# Reading an antibody interface with Bradyrhizobium integrase

The target is integrase from Bradyrhizobium, possibly a single domain of it: MNPKSKLYQPDHWRSRAEATRKKAEGLAYGKPRDRLLNVAIEYDKLARRAQEWQTRRSEDETWSEREL

The starting antibody Fv, numbered sequentially along each chain, is: VH: QVQLQQSGPELEKPGASVKISCKASGYTFTSHDMNWVKQSHGKSLEWIGLINPKSGDTSYNQKFRGKATLTVDKSSSTAYMDLLSLTSEDSAVYFCAREEYVIMSLDYWGSGTPVTVSS VL: DIELTQSPAIMSASPGEKVTMTCSASSSVVVIHWYQQKSGTSPKRWIYDASLLESGVPGRFSGSGSGNSYSLTISSVEAEDDATYYCQQGNRYPLTFGSGTKVEIK

The two are predicted to dock like this:
């Protein structure tokens, strides 16, 4: 299995974000908790980029070449 | 095999312009954004900007707005960077580099184009 | 802009020594990449997503870290590791690089 293939899957990054938020929920309000919540936000951004990548791939393909 | 072949060394006068080329092979040119990076001797790497070769859309580091212009020619799978109004501070090695989009890493780098601006 | 601070700027090591260099970010990042550049050549992606080794990178290299602090370790340096190593954040534009750690092998 190519380790790079996971990087293009939105759910890979969403799972990292969810795990990070669960860790933050176990902490009292304060700087350590806020740092984890910020990390989760960054993982959500990567999930969006993975989704955008899939859209760009779809736009690069030509339908007519596939109908041959 | 992905390859990014850059044009050769440039020697220019202050005030001139230069156009650097980066020919891509071994992959679908329009599937990855092309980035440009400056390396001054004795300094760290500076990101100049990128171009989406499919749409022609660009994004620039604010430091290089007005200095660099990025273009592509899809028919030849070639990216270009124009450097304008050259000064000695523009003397550097310039790289094109392909972006791995999701993680924003530069997975393949060109051979580099030295630019020397005479004083 | 996210500022990356690399330390040390220069280090010397003898073959077989363990070497560790650090990359500190001005705000939390989750994606850090490392590049190796030998004198007179282009940078090569070496480690991506903090800890994943690029194909062909020897197993003596490792990457670790989270949040603001990341490191690259060479467990037992070899002469071919003589190079400058740069970190780069992949979280937002503009992309930014550390100033590099030059590793000199005696």
């Amino acid at each position: 299995m190519n380790p790079k293939s996971k990087l293009y899957q939105p759910d890979h990054w969403r799972s990292r974000a969810e795990a990070t938020r669960k860790k933050a929920e176990g902490l009292a309000y304060g700087k350590p908790r806020d740092r984890l919540l910020n990390v989760a936000i960054e993982y959500d951004k990567l999930a969006r980029r993975a989704q955008e990548w899939q859209t760009r791939r779809s736009e690069d393909e030509t339908w007519s070449e596939r109908e041959l | 095999q992905v390859q990014l072949q850059q044009s050769g060394p440039e020697l220019e006068k202050p005030g001139a312009s230069v156009k650097i080329s980066c020919k891509a092979s071994g992959y679908t040119f329009t599937s990855h954004d092309m980035n440009w990076v400056k390396q001054s001797h004795g300094k760290s790497l500076e990101w100049i900007g990128l171009i989406n070769p499919k749409s022609g859309d660009t994004s620039y580091n604010q430091k290089f707005r007005g200095k660099a212009t990025l273009t592509v020619d899809k028919s030849s799978s070639t990216a270009y960077m124009d450097l304008l109004s050259l000064t000695s501070e523009d003397s550097a090695v310039y790289f094109c580099a392909r972006e791995e989009y999701v993680i924003m890493s530069l997975d393949y780098w060109g051979s580099g184009t030295p630019v020397t601006v005479s004083s | 802009d996210i500022e990356l601070t690399q330390s040390p700027a220069i280090m010397s090591a003898s073959p077989g020594e363990k070497v560790t260099m650090t990359c500190s970010a001005s705000s939390s990042v989750v994606v850090i990449h490392w590049y190796q550049q030998k004198s007179g050549t282009s940078p090569k992606r070496w480690i991506y997503d903090a800890s994943l080794l690029e194909s062909g990178v020897p197993g003596r290299f490792s990457g670790s870290g989270s949040g603001n602090s990341y490191s690259l370790t060479i467990s037992s340096v070899e002469a071919e590791d003589d190079a400058t190593y740069y970190c780069q954040q992949g979280n937002r534009y503009p992309l930014t690089f550390g100033s590099g750690t030059k590793v000199e092998i005696k």

Nothing here is measured by experiment; structures and binding effects alike are computational predictions.

## 1. VL Val31→Asp

Is the VL Val31→Asp variant expected to keep, gain or lose binding?

Prediction: Likely to lose a great deal.

In the starting design, our first incumbent, this valine rests against target Leu46. With aspartate, no reliable complex emerges, plausibly because a charge is costly to bury beside leucine. The incumbent stays.

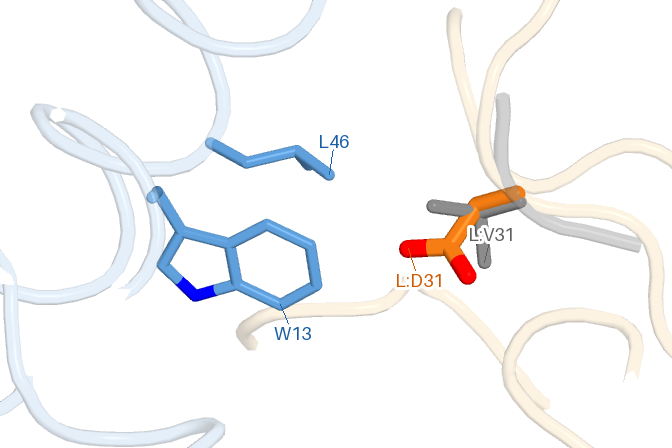
VL Val31→Asp, with the old side chain gray, the new one orange, and target Trp13 and Leu46 blue. The close-ups each come from a single predicted structure, whose polar contacts are dashed; the discussion ignores those that don't recur across predictions.

## 2. VL Tyr48→Leu

How does VL Tyr48→Leu affect the thermodynamic favourability of binding?

Prediction: It is essentially unaffected.

The framework tyrosine lies against target Lys4 and Leu7, whereas leucine only grazes Lys4. VL Asp49 picks up Leu7, which may compensate, although contacts with target Trp13, Arg49 and Arg56 lapse elsewhere. The change is not kept.

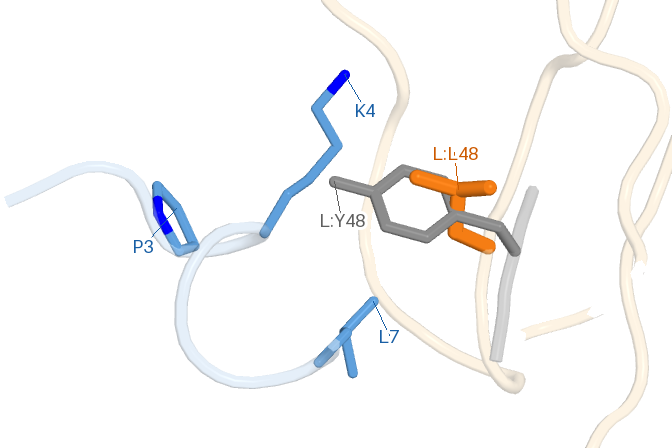
VL Tyr48→Leu beside target Pro3, Lys4 and Leu7.

## 3. VL Gly90→Asn

Is VL Gly90→Asn expected to enhance or reduce affinity?

Prediction: Expected to reduce it sharply.

This CDR-L3 glycine just brushes target Leu46, and the variant cannot be placed with confidence. So slight a contact does not explain the loss; perhaps the loop needs glycine's small size or backbone freedom. Glycine stays.

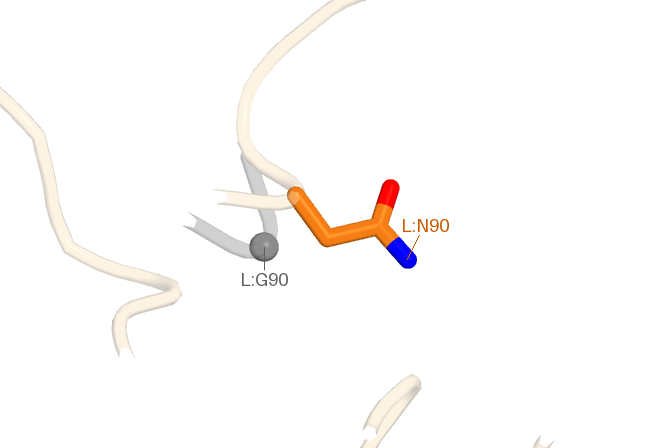
VL Gly90→Asn laid onto the incumbent's pose, with no target residue near enough to draw.

## 4. VH Ile103→Arg and VL Asp49→Ser

Would you expect VH Ile103→Arg with VL Asp49→Ser to keep, gain or lose binding?

Prediction: Likely to lose heavily.

In the incumbent, the isoleucine sits against target Leu7 and Trp13, and the aspartate forms a salt bridge with target Arg16. The variant has no dependable pose and is dropped. Charging a hydrophobic contact, removing an ion pair or both could be responsible.

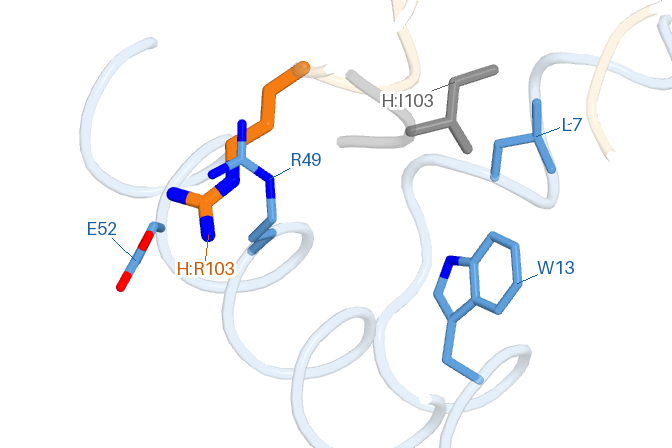
VH Ile103→Arg laid onto the incumbent's pose, with target Leu7, Trp13, Arg49 and Glu52.

## 5. VH Tyr101→Phe and VL Val31→Leu

What happens to the favourability of binding with VH Tyr101→Phe and VL Val31→Leu?

Prediction: It goes up.

Without its hydroxyl, the CDR-H3 ring loses a hydrogen bond to target Glu52, but keeps its packing against Arg49, Glu52 and Trp53 and adds Arg56. The leucine meets target Leu46 as valine did, while VL Asn91 loses its hydrogen bond to target Glu42. Better packing may explain the gain, though neither change can be credited alone. Both enter the new incumbent.

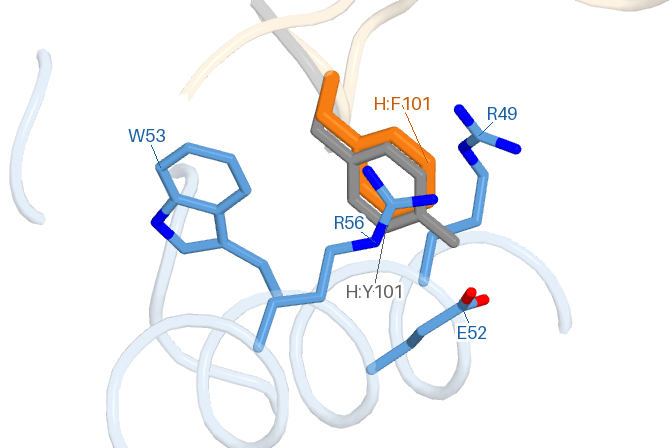
VH Tyr101→Phe among target Arg49, Glu52, Trp53 and Arg56.

## 6. VL Val30→Leu

Should VL Val30→Leu be affinity-enhancing or affinity-reducing?

Prediction: Expected to be strongly reducing.

This CDR-L1 valine nestles against target Val39, Glu42 and Tyr43. Leucine keeps the latter two but loses Val39. Both side chains are hydrophobic, so shape is the likelier issue: leucine is longer and branches farther from the backbone. Valine stays.

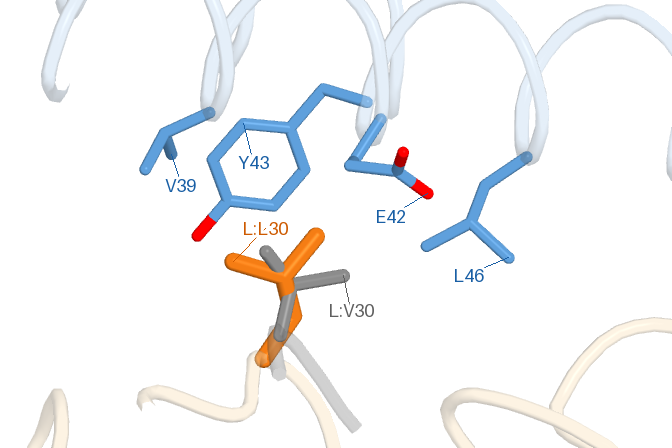
VL Val30→Leu beside target Val39, Glu42, Tyr43 and Leu46.

## 7. VL Val30→Phe and VL Tyr48→Ile

Does a variant with VL Val30→Phe and VL Tyr48→Ile keep, gain or lose binding?

Prediction: Likely to lose by a wide margin.

Phenylalanine still touches target Glu42 and Tyr43 but trades Val39 for Leu46. Isoleucine retains target Lys4 and gives up Leu7. Either loss might matter, and the pair does not separate them. The incumbent holds.

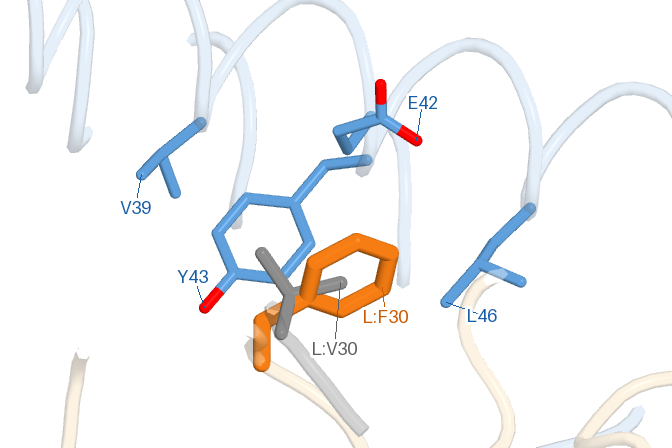
VL Val30→Phe with target Val39, Glu42, Tyr43 and Leu46.

## 8. VH Phe101→Arg and VL Val30→Phe

How does the favourability of binding respond to VH Phe101→Arg with VL Val30→Phe?

Prediction: It falls steeply.

The incumbent's ring lies among target Arg49, Glu52, Trp53 and Arg56, and its valine against target Val39, Glu42 and Tyr43. The variant yields no trustworthy complex. Repulsion between arginines and crowding at VL position 30 are both plausible. Neither change is kept.

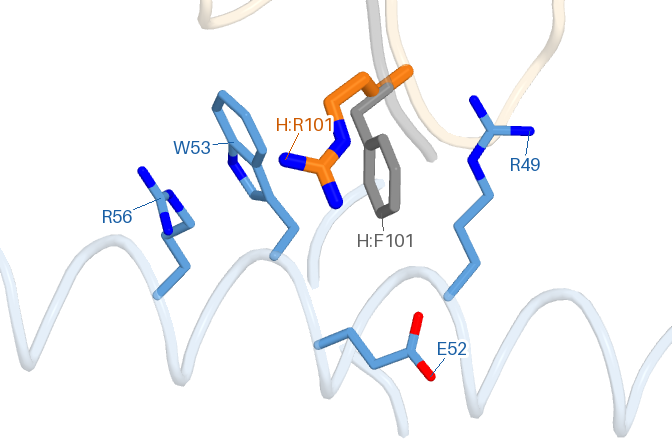
VH Phe101→Arg among target Arg49, Glu52, Trp53 and Arg56.

## 9. VH Val102→Tyr

Is VH Val102→Tyr expected to enhance or reduce affinity?

Prediction: Expected to reduce it greatly.

Tyrosine preserves valine's packing against target Tyr8, Ala50 and Trp53 and its backbone hydrogen bond with Arg49. Its neighbours pay, however: VH Glu99 loses its salt bridge to target Arg49, and VH Phe101 loses its hydrogen bond there and its contact with Arg56. New polar contacts with target Lys4, Glu42 and Arg49 apparently do not compensate. The larger ring may shift the loop, and valine stays.

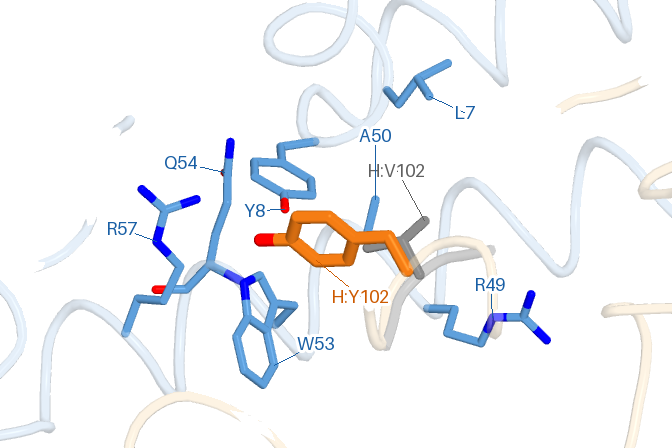
VH Val102→Tyr with target residues including Tyr8, Arg49, Ala50 and Trp53.

## 10. VL Val30→Gln

Can anyone say whether VL Val30→Gln should keep, gain or lose binding?

Prediction: Likely to lose binding.

Glutamine touches target Val39, Glu42 and Tyr43, just as valine does. Elsewhere VH Glu100 gains a salt bridge to target Lys4, and VH Ile103 leaves target Trp13. The contacts give no clear cause, though a polar amide may suit this partly hydrophobic patch less well. The incumbent remains.

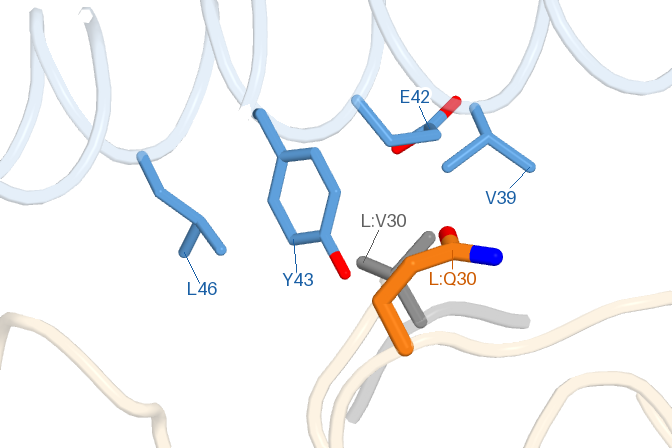
VL Val30→Gln beside target Val39, Glu42, Tyr43 and Leu46.

## 11. VL Val30→Tyr

What does VL Val30→Tyr do to the favourability of binding?

Prediction: It goes far down.

Valine's fit against target Val39, Glu42 and Tyr43 gives way to a complex too uncertain to interpret. Together with leucine and glutamine, this suggests a site that prefers a compact side chain. Valine is retained.

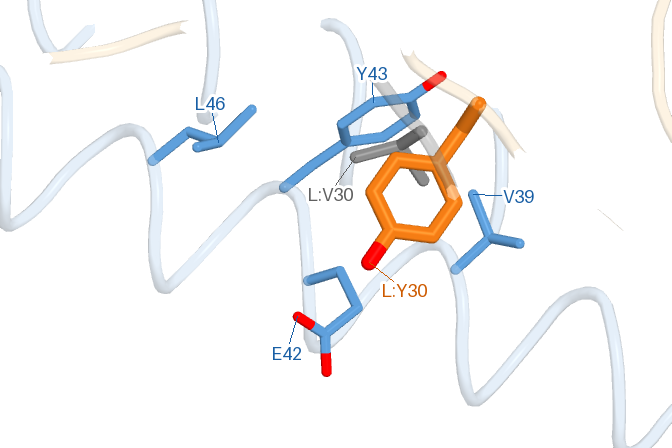
VL Val30→Tyr near target Val39, Glu42, Tyr43 and Leu46.

## 12. VH Met104→Arg

Would VH Met104→Arg be affinity-enhancing or affinity-reducing?

Prediction: Expected to be enhancing.

Methionine lies against target Arg49, and arginine does too, despite bringing like charges together. VH Val102 also gains contact with target Trp13. Arginines can stack, and the loop may settle better, but the contacts do not fully explain the gain. This variant becomes the incumbent.

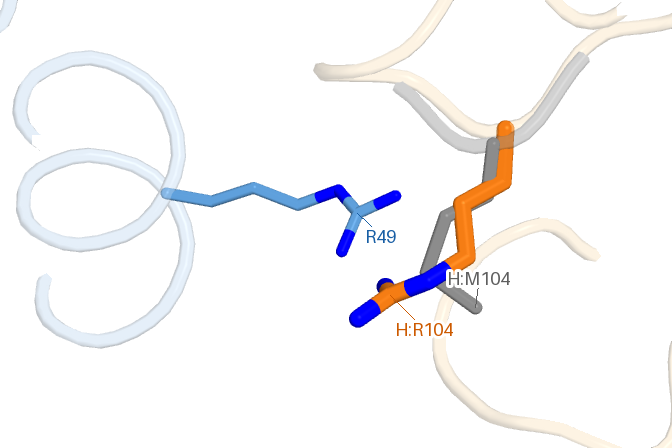
VH Met104→Arg beside target Arg49.

## 13. VL Asp49→Thr

Is the VL Asp49→Thr variant likely to keep, gain or lose binding?

Prediction: Likely to lose binding.

Threonine exchanges the salt bridge to target Arg16 for contact with Leu7. VH Val102 and Ile103 both leave target Trp13, and VH Asp33 parts from target Arg56, though VH Glu100 pairs with target Lys4. The Arg16 bridge may help hold the nearby packing in place. Aspartate stays.

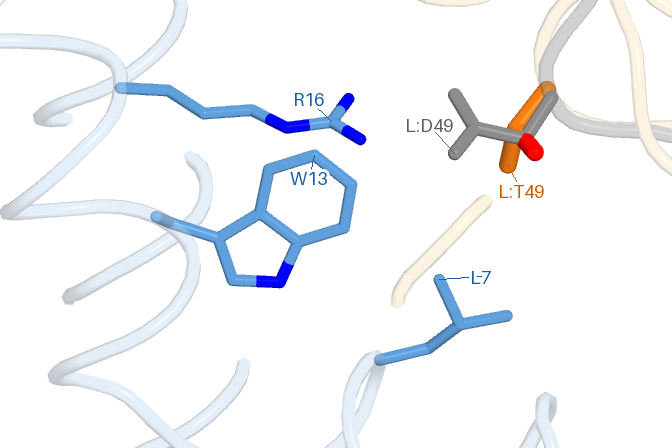
VL Asp49→Thr with target Leu7, Trp13 and Arg16.

## 14. VH Phe101→Asp

How is the favourability of binding affected by VH Phe101→Asp?

Prediction: It rises.

Aspartate gives up the ring's contacts with target Arg49 and Glu52, keeps Trp53, and turns packing against Arg56 into a salt bridge. VH Asp33 loses its own bridge there, and VH Glu99 and VL Tyr93 release target Arg49. Meanwhile VH Glu100 pairs with target Lys4, and VL Val30 and Leu31 reach target Leu46 and Trp13, respectively. An acid plausibly suits this arginine-rich stretch of helix, and the change joins the incumbent.

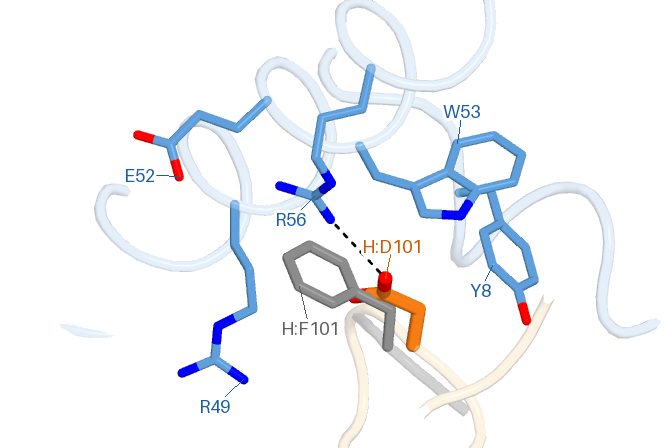
VH Phe101→Asp among target Tyr8, Arg49, Glu52, Trp53 and Arg56.

## 15. VL Val30→Phe

On its own, is VL Val30→Phe expected to enhance or reduce affinity?

Prediction: Expected to reduce it severely.

Valine now touches target Val39, Glu42, Tyr43 and Leu46, while phenylalanine manages only Glu42 and Tyr43. VL Leu31 also loses target Trp13, and VL Asn91 its hydrogen bond to target Glu42. The ring may push its neighbours away from the helix. The incumbent stands.

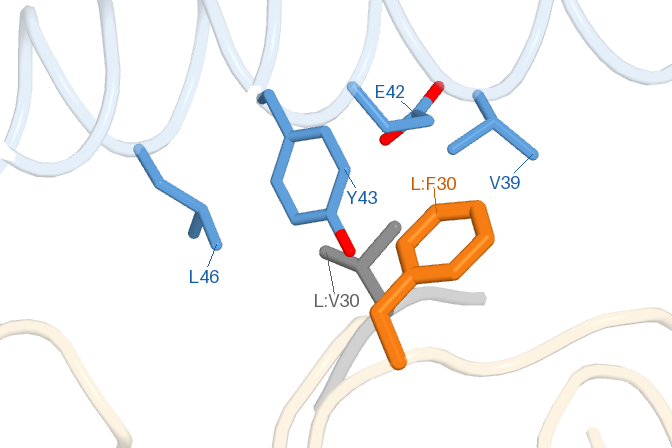
VL Val30→Phe beside target Val39, Glu42, Tyr43 and Leu46.

## 16. VH Lys54→Gly and VH Asp101→Phe

Should VH Lys54→Gly with VH Asp101→Phe keep, gain or lose binding?

Prediction: Likely to lose binding.

Glycine makes no lasting contact in place of lysine's salt bridge to target Asp60. Phenylalanine keeps target Trp53 and regains Arg49, but forfeits the bridge to Arg56. VH Glu99 recovers target Arg49 as VL Gly90 and Asn91 lose their backbone hydrogen bonds to it, and VL Val30 leaves target Leu46. Variant 14 suggests that restoring phenylalanine contributes to the loss; glycine's share is unknown. Neither change is kept.

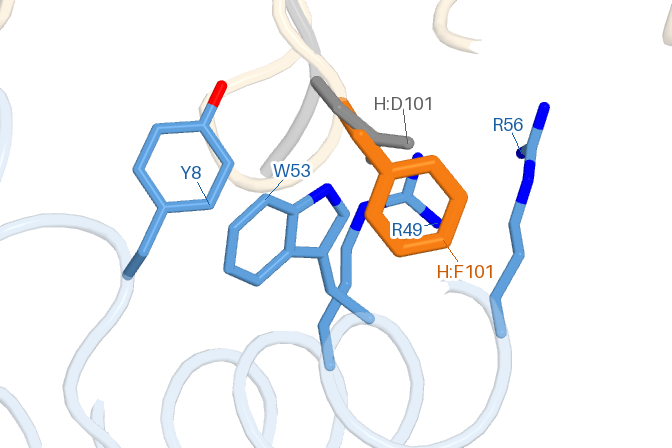
VH Asp101→Phe with target Tyr8, Arg49, Trp53 and Arg56.

## What does this target want from a binder?

The best design is variant 14, carrying VH Tyr101→Asp (by way of phenylalanine), VH Met104→Arg and VL Val31→Leu. It is predicted to bind far better than the start, and its sequence is: VH: QVQLQQSGPELEKPGASVKISCKASGYTFTSHDMNWVKQSHGKSLEWIGLINPKSGDTSYNQKFRGKATLTVDKSSSTAYMDLLSLTSEDSAVYFCAREEDVIRSLDYWGSGTPVTVSS VL: DIELTQSPAIMSASPGEKVTMTCSASSSVVLIHWYQQKSGTSPKRWIYDASLLESGVPGRFSGSGSGNSYSLTISSVEAEDDATYYCQQGNRYPLTFGSGTKVEIK

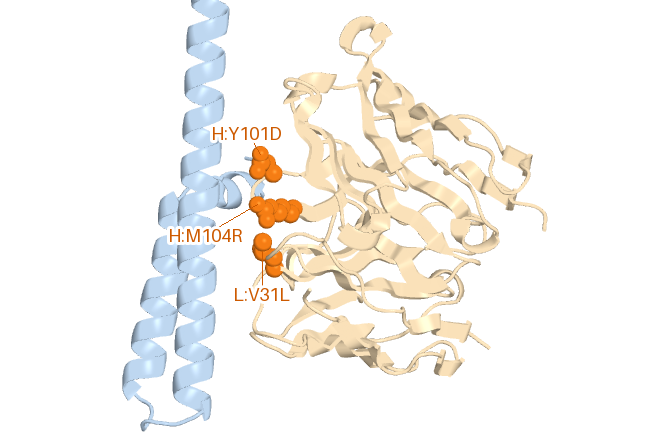
The final complex, with the target pale blue, the binder pale orange and side chains that differ from the start as orange spheres.

The predictions favour compact hydrophobic side chains against the target's helices: VL Val30 at target Val39, Glu42, Tyr43 and Leu46, and VH Val102 at target Tyr8, Trp13, Ala50 and Trp53. VH Ile103 and VL Leu31 extend that packing around target Trp13, although neither is tested alone.

They also favour acids facing the target's arginines, with VH Asp101 at Arg56 and VL Asp49 at Arg16. Charge is an imperfect guide, since arginine is preferred to methionine at VH position 104, beside target Arg49. Modelled salt bridges from VH Lys54, VH Glu100 and VL Arg92 to target Asp60, Lys4 and Glu42, respectively, have unknown individual worth.

The predictions discourage larger side chains at VL position 30, tyrosine at VH position 102, an acid at VL position 31, asparagine in place of VL Gly90, and removal of the acid at VL position 49.